Mutations in an antibody Fv against a Nocardioides cupin

The target is a cupin domain-containing protein from Nocardioides: MSAKEDGRVDLTRVAAELVGDLGNHASGRTARTIVHGSGLRTVVMALDTGRELADHKAPGPAVLQVLRGELELRWEGEVAVLREGELIPIPDAIHAVHAQTRCAFMLSVALPSA

The starting Fv, numbered sequentially along each chain: VH: EVQLQQPGPVLVKPGASVRMSCKASGYTFTDYAMNWVKQSHGKSLEWIGIITAKIGQIKYNQKFKGKATLTVDTSSSTAYMELNSLTSEDSAVYYCTRDLSKDSPSDGMEYWGQGTSVTVSS VL: DVVLTQTPLSLPVNIGDQASISCKSTKSLDFYGFGILLDWYLQKPGQSPQLLIYLANTRASGVPDRFSGSGSGTDFTLKISRVEAEDLGVYYCFQSLISYTFGSGTKLEIK

Modelled complex:
């Protein structure tokens, strides 16, 4: 369902599925890996309102792109509010993601090649 | 019921190639990736690589690049691994294994085939 | 590559004992705050490996609650609160952050 014949992924549908499944997960989080590339990993995540991914550092250069809803990215006293369609480079610092609404976002992380 | 069917033991000569199958059933084959794992006698498990079933996107363990070739045939829901230029070091049990639910970022290997034992002769 | 070091290599126990198995990674396995990309597998004699724990502490479907995983960063532990005969076999940790690797294994066996 999530992939097309040429490997395309319908991100709007993935986001809707992950948000729709949030009630089945006590953590208030759902996720799906989209790309398993040798130097890139892409995951779509959803968070229920008020849930948080706290105090993390990306394992490599990364971007966050909001697919649905609204969230805050917080780091070192800074706050960025992001809405559907917005993308932010992840700071090279410890950061947190806080869902302002039910939201879905995509993380793309560059990883060291083997 | 998810099943991964692998062929029984094979005996091959040094220098030859072997191609083994992993026939999947009980789930939508194109929604998941397939991993391959080697287990030599008396040794730990070694991850060989992963192939996405839809488009055939592949990541190999560097140790197995040039040794193993992963393919899929979506019309038959079958994954394949070919090992070339066989030596006694290739004698092992080879498993195919499917990752966790599509709703998890973990590549945890939830379903395993029974394994194909490859013995490089003599 | 990420190296996973398991201790002990062999763990003799009596039925009913608590067992504890350590896995140490040369690199942090945290994946962007979602979870920790460390799994535990059990291979019973004569069988294929089976998934026990993923994301460091989440039990796979059908795994009894006597199994628990813990740890973060580079240090991880699998605990079995009361060992049963069906738990005997070799336990492997596994990381899927970079170039996917297994630990060396820990054999759980009866004294």
């Amino acid at each position: 369902m999530s992939a097309k014949e040429d490997g395309r992924v319908d991100l709007t549908r993935v986001a809707a599925e992950l948000v729709g499944d949030l009630g089945n997960h006590a953590s208030g989080r759902t996720a799906r890996t989209i790309v398993h590339g040798s130097g890139l990993r892409t995951v779509v995540m959803a968070l229920d309102t008020g849930r948080e991914l706290a105090d993390h550092k990306a394992p490599g250069p990364a971007v966050l792109q909001v697919l649905r809803g609204e969230l805050e990215l917080r780091w070192e006293g800074e706050v960025a509010v992001l809405r559907e369609g917005e993308l932010i480079p992840i700071p090279d610092a410890i950061h947190a993601v806080h869902a302002q609404t039910r939201c879905a976002f995509m993380l793309s992380v560059a990883l060291p090649s083997a | 019921e998810v099943q991964l069917q692998q062929p029984g033991p094979v005996l091959v000569k040094p220098g030859a190639s072997v191609r083994m199958s992993c026939k999947a059933s009980g789930y939508t084959f194109t929604d998941y990736a397939m991993n391959w794992v080697k287990q030599s006698h008396g040794k730990s498990l070694e991850w060989i690589g992963i192939i996405t079933a839809k488009i055939g996107q592949i990541k190999y363990n560097q140790k197995f690049k040039g040794k193993a070739t992963l393919t899929v045939d979506t019309s038959s829901s079958t994954a394949y691994m070919e090992l070339n230029s066989l030596t006694s070091e290739d004698s092992a049990v080879y498993y195919c294994t499917r990752d966790l639910s599509k709703d998890s970022p973990s590549d945890g290997m939830e379903y395993w085939g029974q394994g194909t034992s490859v013995t490089v002769s003599s | 590559d990420v190296v996973l070091t398991q201790t002990p290599l062999s763990l003799p126990v009596n039925i009913g004992d608590q067992a504890s198995i350590s896995c140490k990674s040369t690199k942090s396995l945290d994946f962007y705050g979602f979870g920790i990309l460390l799994d535990w597998y059990l291979q019973k004699p004569g069988q294929s490996p089976q998934l026990l724990i993923y994301l460091a502490n989440t039990r796979a479907s059908g795994v009894p609650d006597r199994f628990s995983g813990s740890g973060s960063g580079t240090d991880f532990t699998l605990k079995i609160s009361r060992v049963e005969a069906e738990d005997l076999g070799v336990y492997y940790c596994f990381q899927s952050l970079i170039s996917y690797t297994f630990g060396s294994g820990t054999k759980l066996e009866i004294k």

All structures and binding effects here are computed predictions, and none is an experimental measurement.

The first mutant changes S to N at light position 99, in CDR-L3. It ranks better than the start and becomes the running best. The starting Fv has no reliable placement on the target, whereas this one settles into a pose. N99 only grazes target A114, which hardly explains the gain.

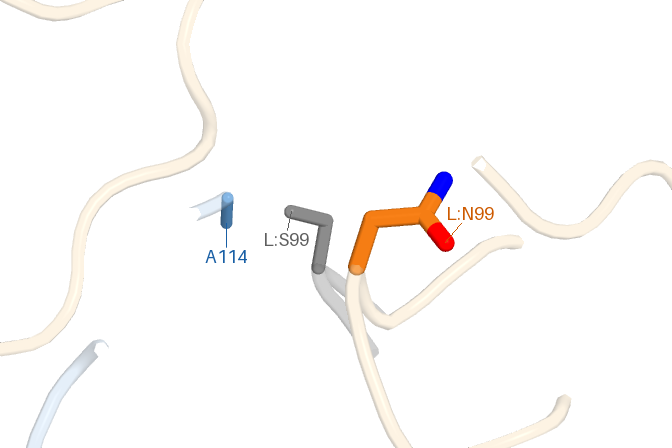
Light S to N at position 99 near target A114, with the old side chain gray, the new one orange and target residues blue. The close-ups each come from a single predicted structure, whose polar contacts are dashed; the text counts only contacts that most of the models share.

Changing F to L at light position 34, in CDR-L1, gives a predicted loss. F34 lies against target A31, V43 and M45, and without it the pose becomes uncertain. Leucine is also hydrophobic, but probably covers this nonpolar strand surface less well than a flat ring.

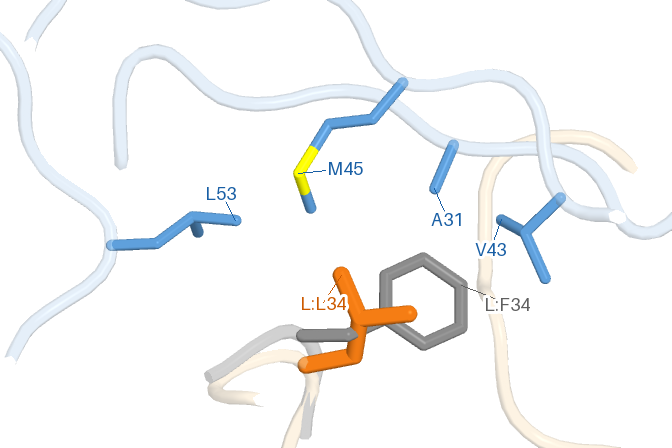
Light F to L at position 34, with target A31, V43, M45 and L53.

The next mutant combines Y to H at light position 32 with Y to L at light position 100. It ranks far worse. Y32 had packed among target A58, I90, H95 and L107 and hydrogen-bonded to H95, while Y100 had bonded to target R41. No dependable pose remains, and either mutation could be responsible.

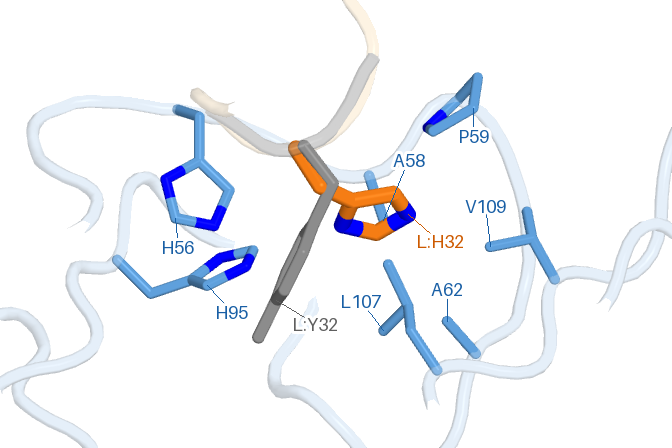
Light Y to H at position 32, with target H56, A58, H95 and L107.

Pairing I to F at heavy position 55, in CDR-H2, with S to P at heavy position 104, in CDR-H3, is predicted to be harmful. I55 had rested on target G7, and S104 had shared a backbone hydrogen bond with target A31. The mutant cannot be placed reliably. Proline may disturb that backbone pairing, though the bulkier phenylalanine could also contribute.

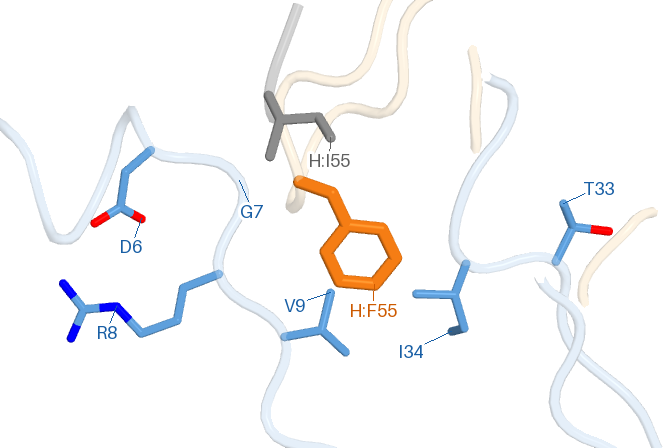
Heavy I to F at position 55, with target D6, G7 and R8.

Y to F at light position 32 brings a large predicted gain, and this mutant becomes the running best. Without its hydroxyl, the ring leaves target I90 and H95 and packs against H56, A58, P59, A62, L107 and V109, while its backbone bonds to H56. Backbone hydrogen bonds also appear from heavy P105 to target R41 and from light F34 to target R29. A wholly nonpolar ring seems to seat the loop better in this largely hydrophobic pocket.

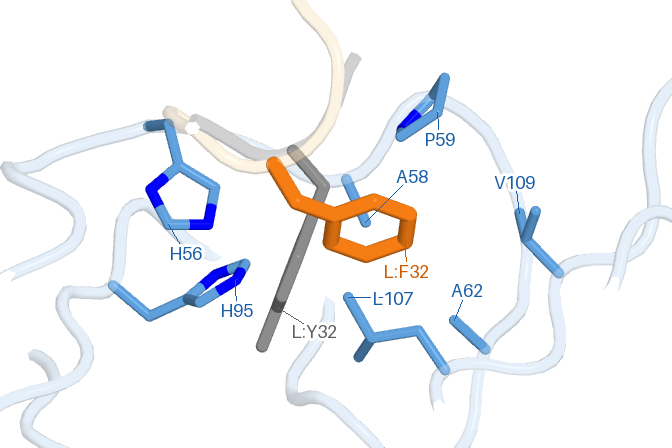
Light Y to F at position 32, with target H56, P59, H95, L107 and V109.

With S to G at heavy position 104 and L to Y at light position 37, the design ranks far worse. S104 had paired with the backbone of target A31, and L37 had just brushed target R41. The pose is now unresolved. Glycine might loosen CDR-H3, or tyrosine might crowd the interface, but the effects cannot be separated.

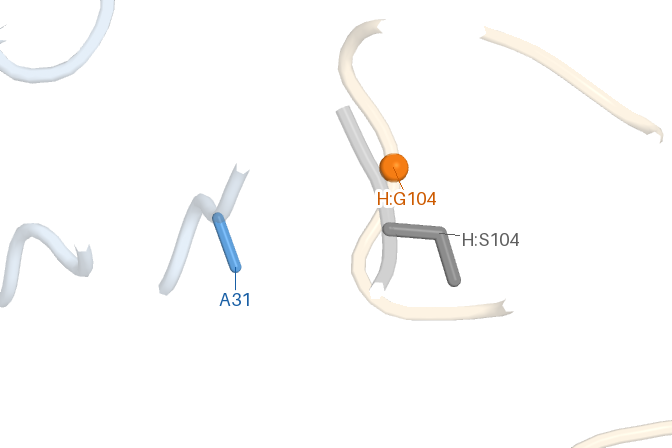
Heavy S to G at position 104, with target A31.

G to D at light position 33 is predicted to be very harmful. The aspartate keeps glycine's backbone bond to target R29, adds a salt bridge to it, packs against target L53 and A54, and bonds to the A54 backbone. Elsewhere, heavy Q57 leaves target V35 and heavy P105 loses its bond to target R41. A side chain here may shift the Fv at a cost that the local contacts do not repay.

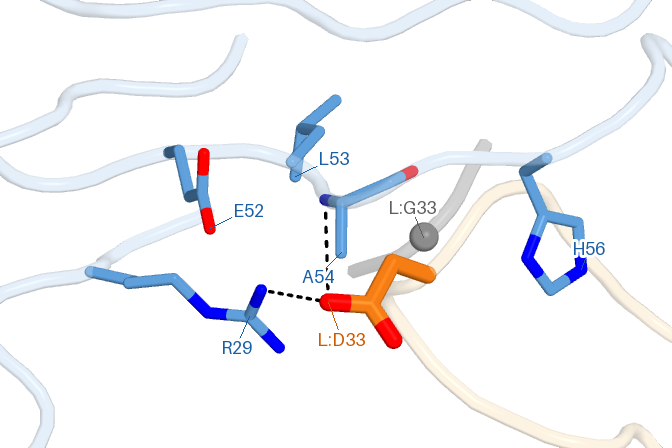
Light G to D at position 33, with target R29, L53 and A54.

T to I at heavy position 28, in CDR-H1, is predicted to be harmless but no help, so the running best stays. Neither residue touches the target consistently, which fits the neutral result, although a few contacts shift elsewhere.

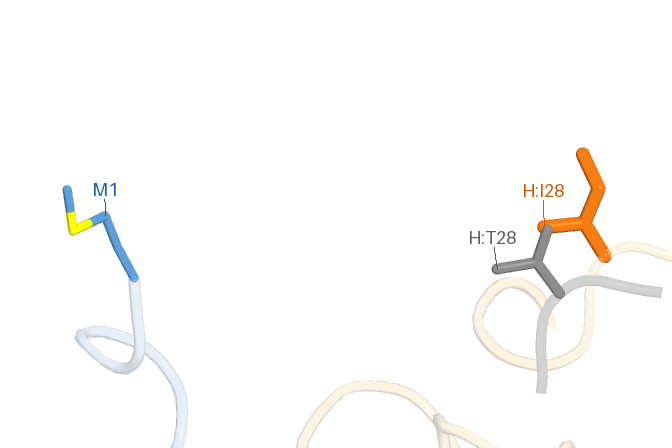
Heavy T to I at position 28, with target M1.

A mutant carrying P to E at heavy position 105 and F to L at light position 34 suffers a large predicted loss. E105 forms a salt bridge with target R29 but gives up proline's packing on A31 and backbone bond to R41. L34 keeps the backbone bond to target R29, yet packs only against M45, where phenylalanine also covered R29, T30, A31 and L53. Leucine ranked worse on its own earlier, so it probably explains part of this loss.

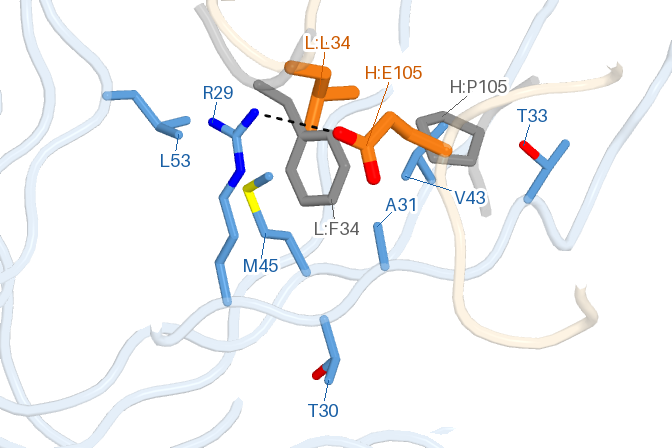
Light F to L at position 34 and heavy P to E at position 105, with target R29, A31 and M45.

F to V at light position 31 ranks far worse. F31 had lain across target R41, V43 and M45, and the valine mutant has no trustworthy pose. A short, branched side chain probably cannot span these strand residues.

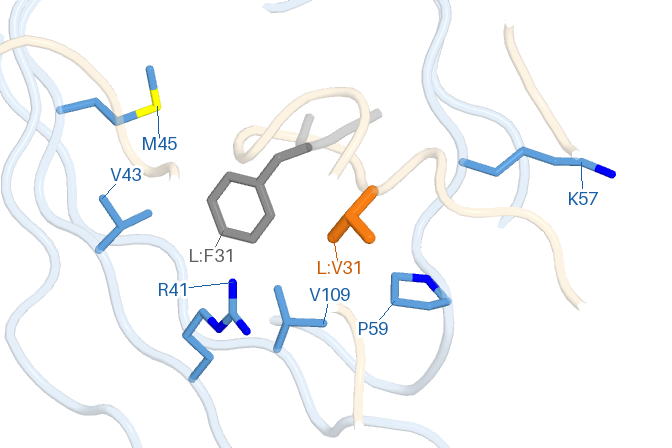
Light F to V at position 31, with target R41, V43 and M45.

Together, D to E at heavy position 107 and F to A at light position 32 produce a large predicted loss. E107 preserves the hydrogen bond to target H36. Light A32, however, touches only target A58, losing the rest of the ring's packing and the backbone bond to H56, and neighboring light F31 and G33 also lose contacts. The emptied pocket is the likelier cause, though neither mutation is tested alone.

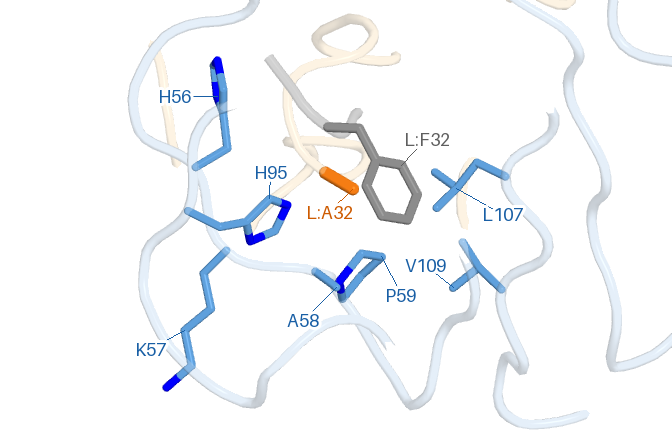
Light F to A at position 32, with target H56, A58, P59, L107 and V109.

Q to D at heavy position 57, combined with D to A at heavy position 99, is predicted to be helpful, and both pass into the running best. Like glutamine, D57 packs against target V35 and bonds to the H36 backbone, but it also packs against H36 and forms a further hydrogen bond with it. A short carboxylate plausibly suits this histidine. Heavy position 99 makes no lasting contact either way, but could affect the shape of CDR-H3, so the credit stays with the pair.

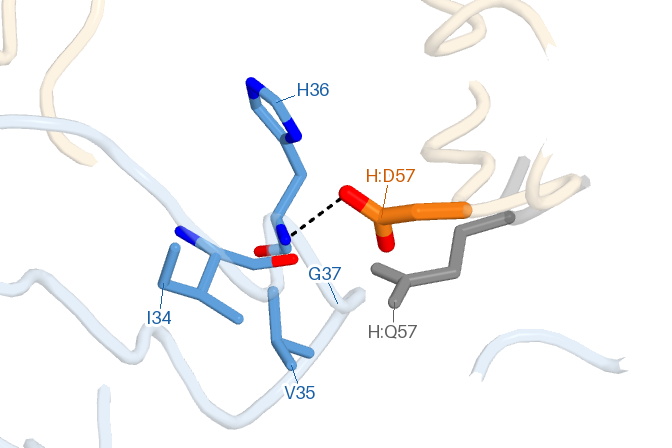
Heavy Q to D at position 57, with target V35, H36 and G37.

I to P at heavy position 55 leaves the ranking about level and is not kept. Proline retains isoleucine's contact with target G7 and adds D6. Heavy K54 reaches target V9, while light N99 leaves target A114. These peripheral exchanges appear to matter little.

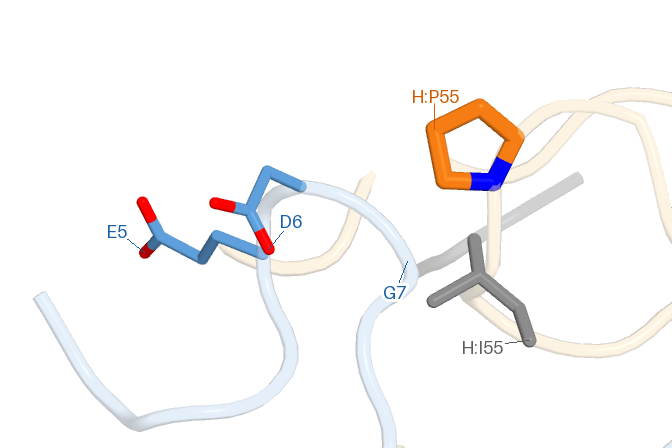
Heavy I to P at position 55, with the old binder laid onto the new pose beside target E5, D6 and G7.

For G to P at light position 33, the prediction is a large loss. Proline packs against target L53, H56 and L107, but glycine's backbone bond to R29 disappears. Light F32 also loses its bond to target H56, and light F31 leaves target M45. Since aspartate also fared badly, the loop probably needs glycine's small size or backbone freedom.

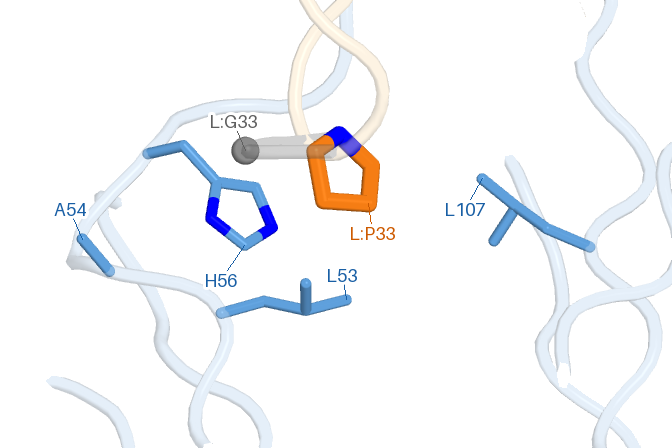
Light G to P at position 33, with target L53, H56 and L107.

The mutant with F to Y at light position 32 and S to E at light position 96 ranks far worse. E96 keeps serine's backbone bond to target R41. Y32 bonds to target H95 again and moves toward I90 and V97, abandoning P59, A62, V109 and the backbone bond to H56. This agrees with the earlier preference for phenylalanine, although the glutamate may add its own cost.

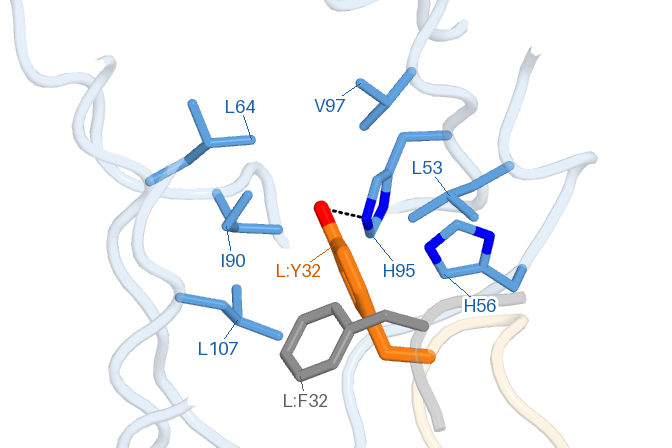
Light F to Y at position 32, with target H56, I90, H95 and V97.

F to Y at light position 34 is predicted to be neutral, leaving the running best in place. Tyrosine preserves the backbone bond to target R29 and the packing on R29, T30, A31, M45 and L53, and adds a hydrogen bond to the A31 backbone. The ring appears to be what matters, with the hydroxyl merely tolerated.

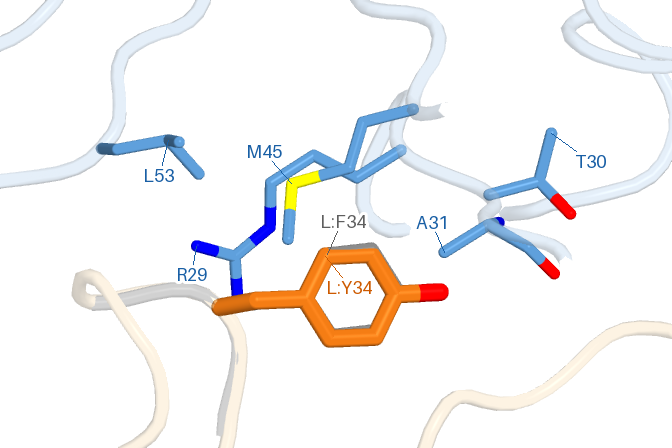
Light F to Y at position 34, with target R29, T30, A31, M45 and L53.

F to Q at light position 34 ranks far worse. Glutamine still reaches target R29, M45 and L53, but loses T30, A31 and the backbone bond to R29. Together with the leucine and tyrosine results, this suggests that the site prefers a broad aromatic face.

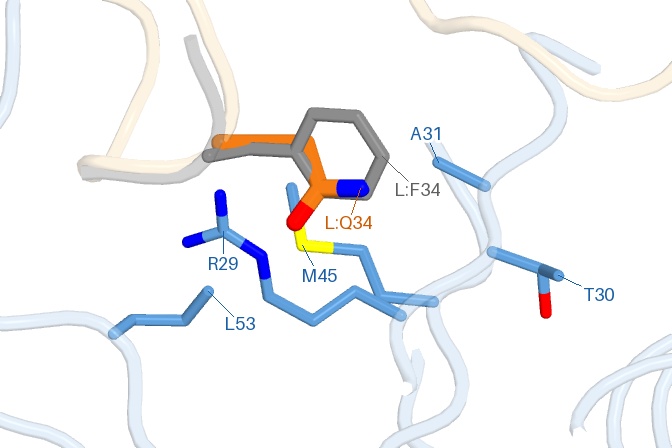
Light F to Q at position 34, with target R29, T30, A31, M45 and L53.

The best design overall carries S to N at light position 99, Y to F at light position 32, Q to D at heavy position 57 and D to A at heavy position 99. It ranks far better than the start and has a confidently predicted interface.

Its sequence is: VH: EVQLQQPGPVLVKPGASVRMSCKASGYTFTDYAMNWVKQSHGKSLEWIGIITAKIGDIKYNQKFKGKATLTVDTSSSTAYMELNSLTSEDSAVYYCTRALSKDSPSDGMEYWGQGTSVTVSS VL: DVVLTQTPLSLPVNIGDQASISCKSTKSLDFFGFGILLDWYLQKPGQSPQLLIYLANTRASGVPDRFSGSGSGTDFTLKISRVEAEDLGVYYCFQSLINYTFGSGTKLEIK

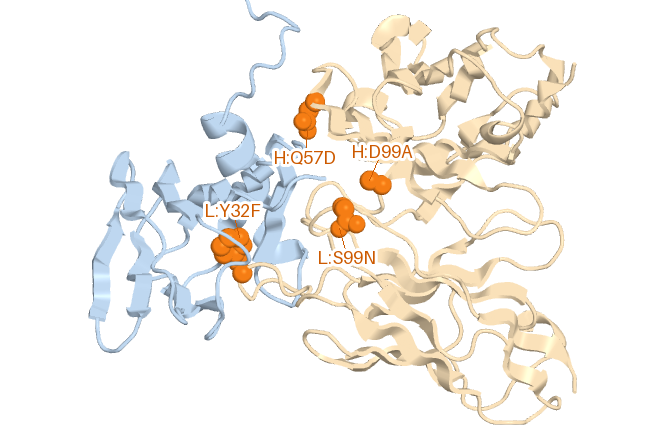
The final complex, with the target pale blue, the binder pale orange and side chains that differ from the start as orange spheres.

The predictions favor an aromatic CDR-L1 at the core of this interface. That means light F31 on target V43 and M45, light F32 in the pocket around target P59, L107 and V109, glycine at light position 33, and F or Y at light position 34 across target R29 to A31, M45 and L53.

Around this core, the favored model has heavy D57 at target H36 and light N99 at target A114. Heavy D103 and S104 pair with the backbone of target A31, and D103 forms a salt bridge with target R32. Target R41 is held by heavy P105 and D107 and light S96, L97 and Y100. These surrounding contacts are less well tested by single mutations, while heavy positions 28 and 55 allow some variation.

The predictions argue against smaller or nonaromatic replacements for the CDR-L1 rings, a hydroxyl on the ring at light position 32, and D or P at light position 33. They also caution against accepting a new salt bridge to target R29 at the expense of existing packing and backbone hydrogen bonds.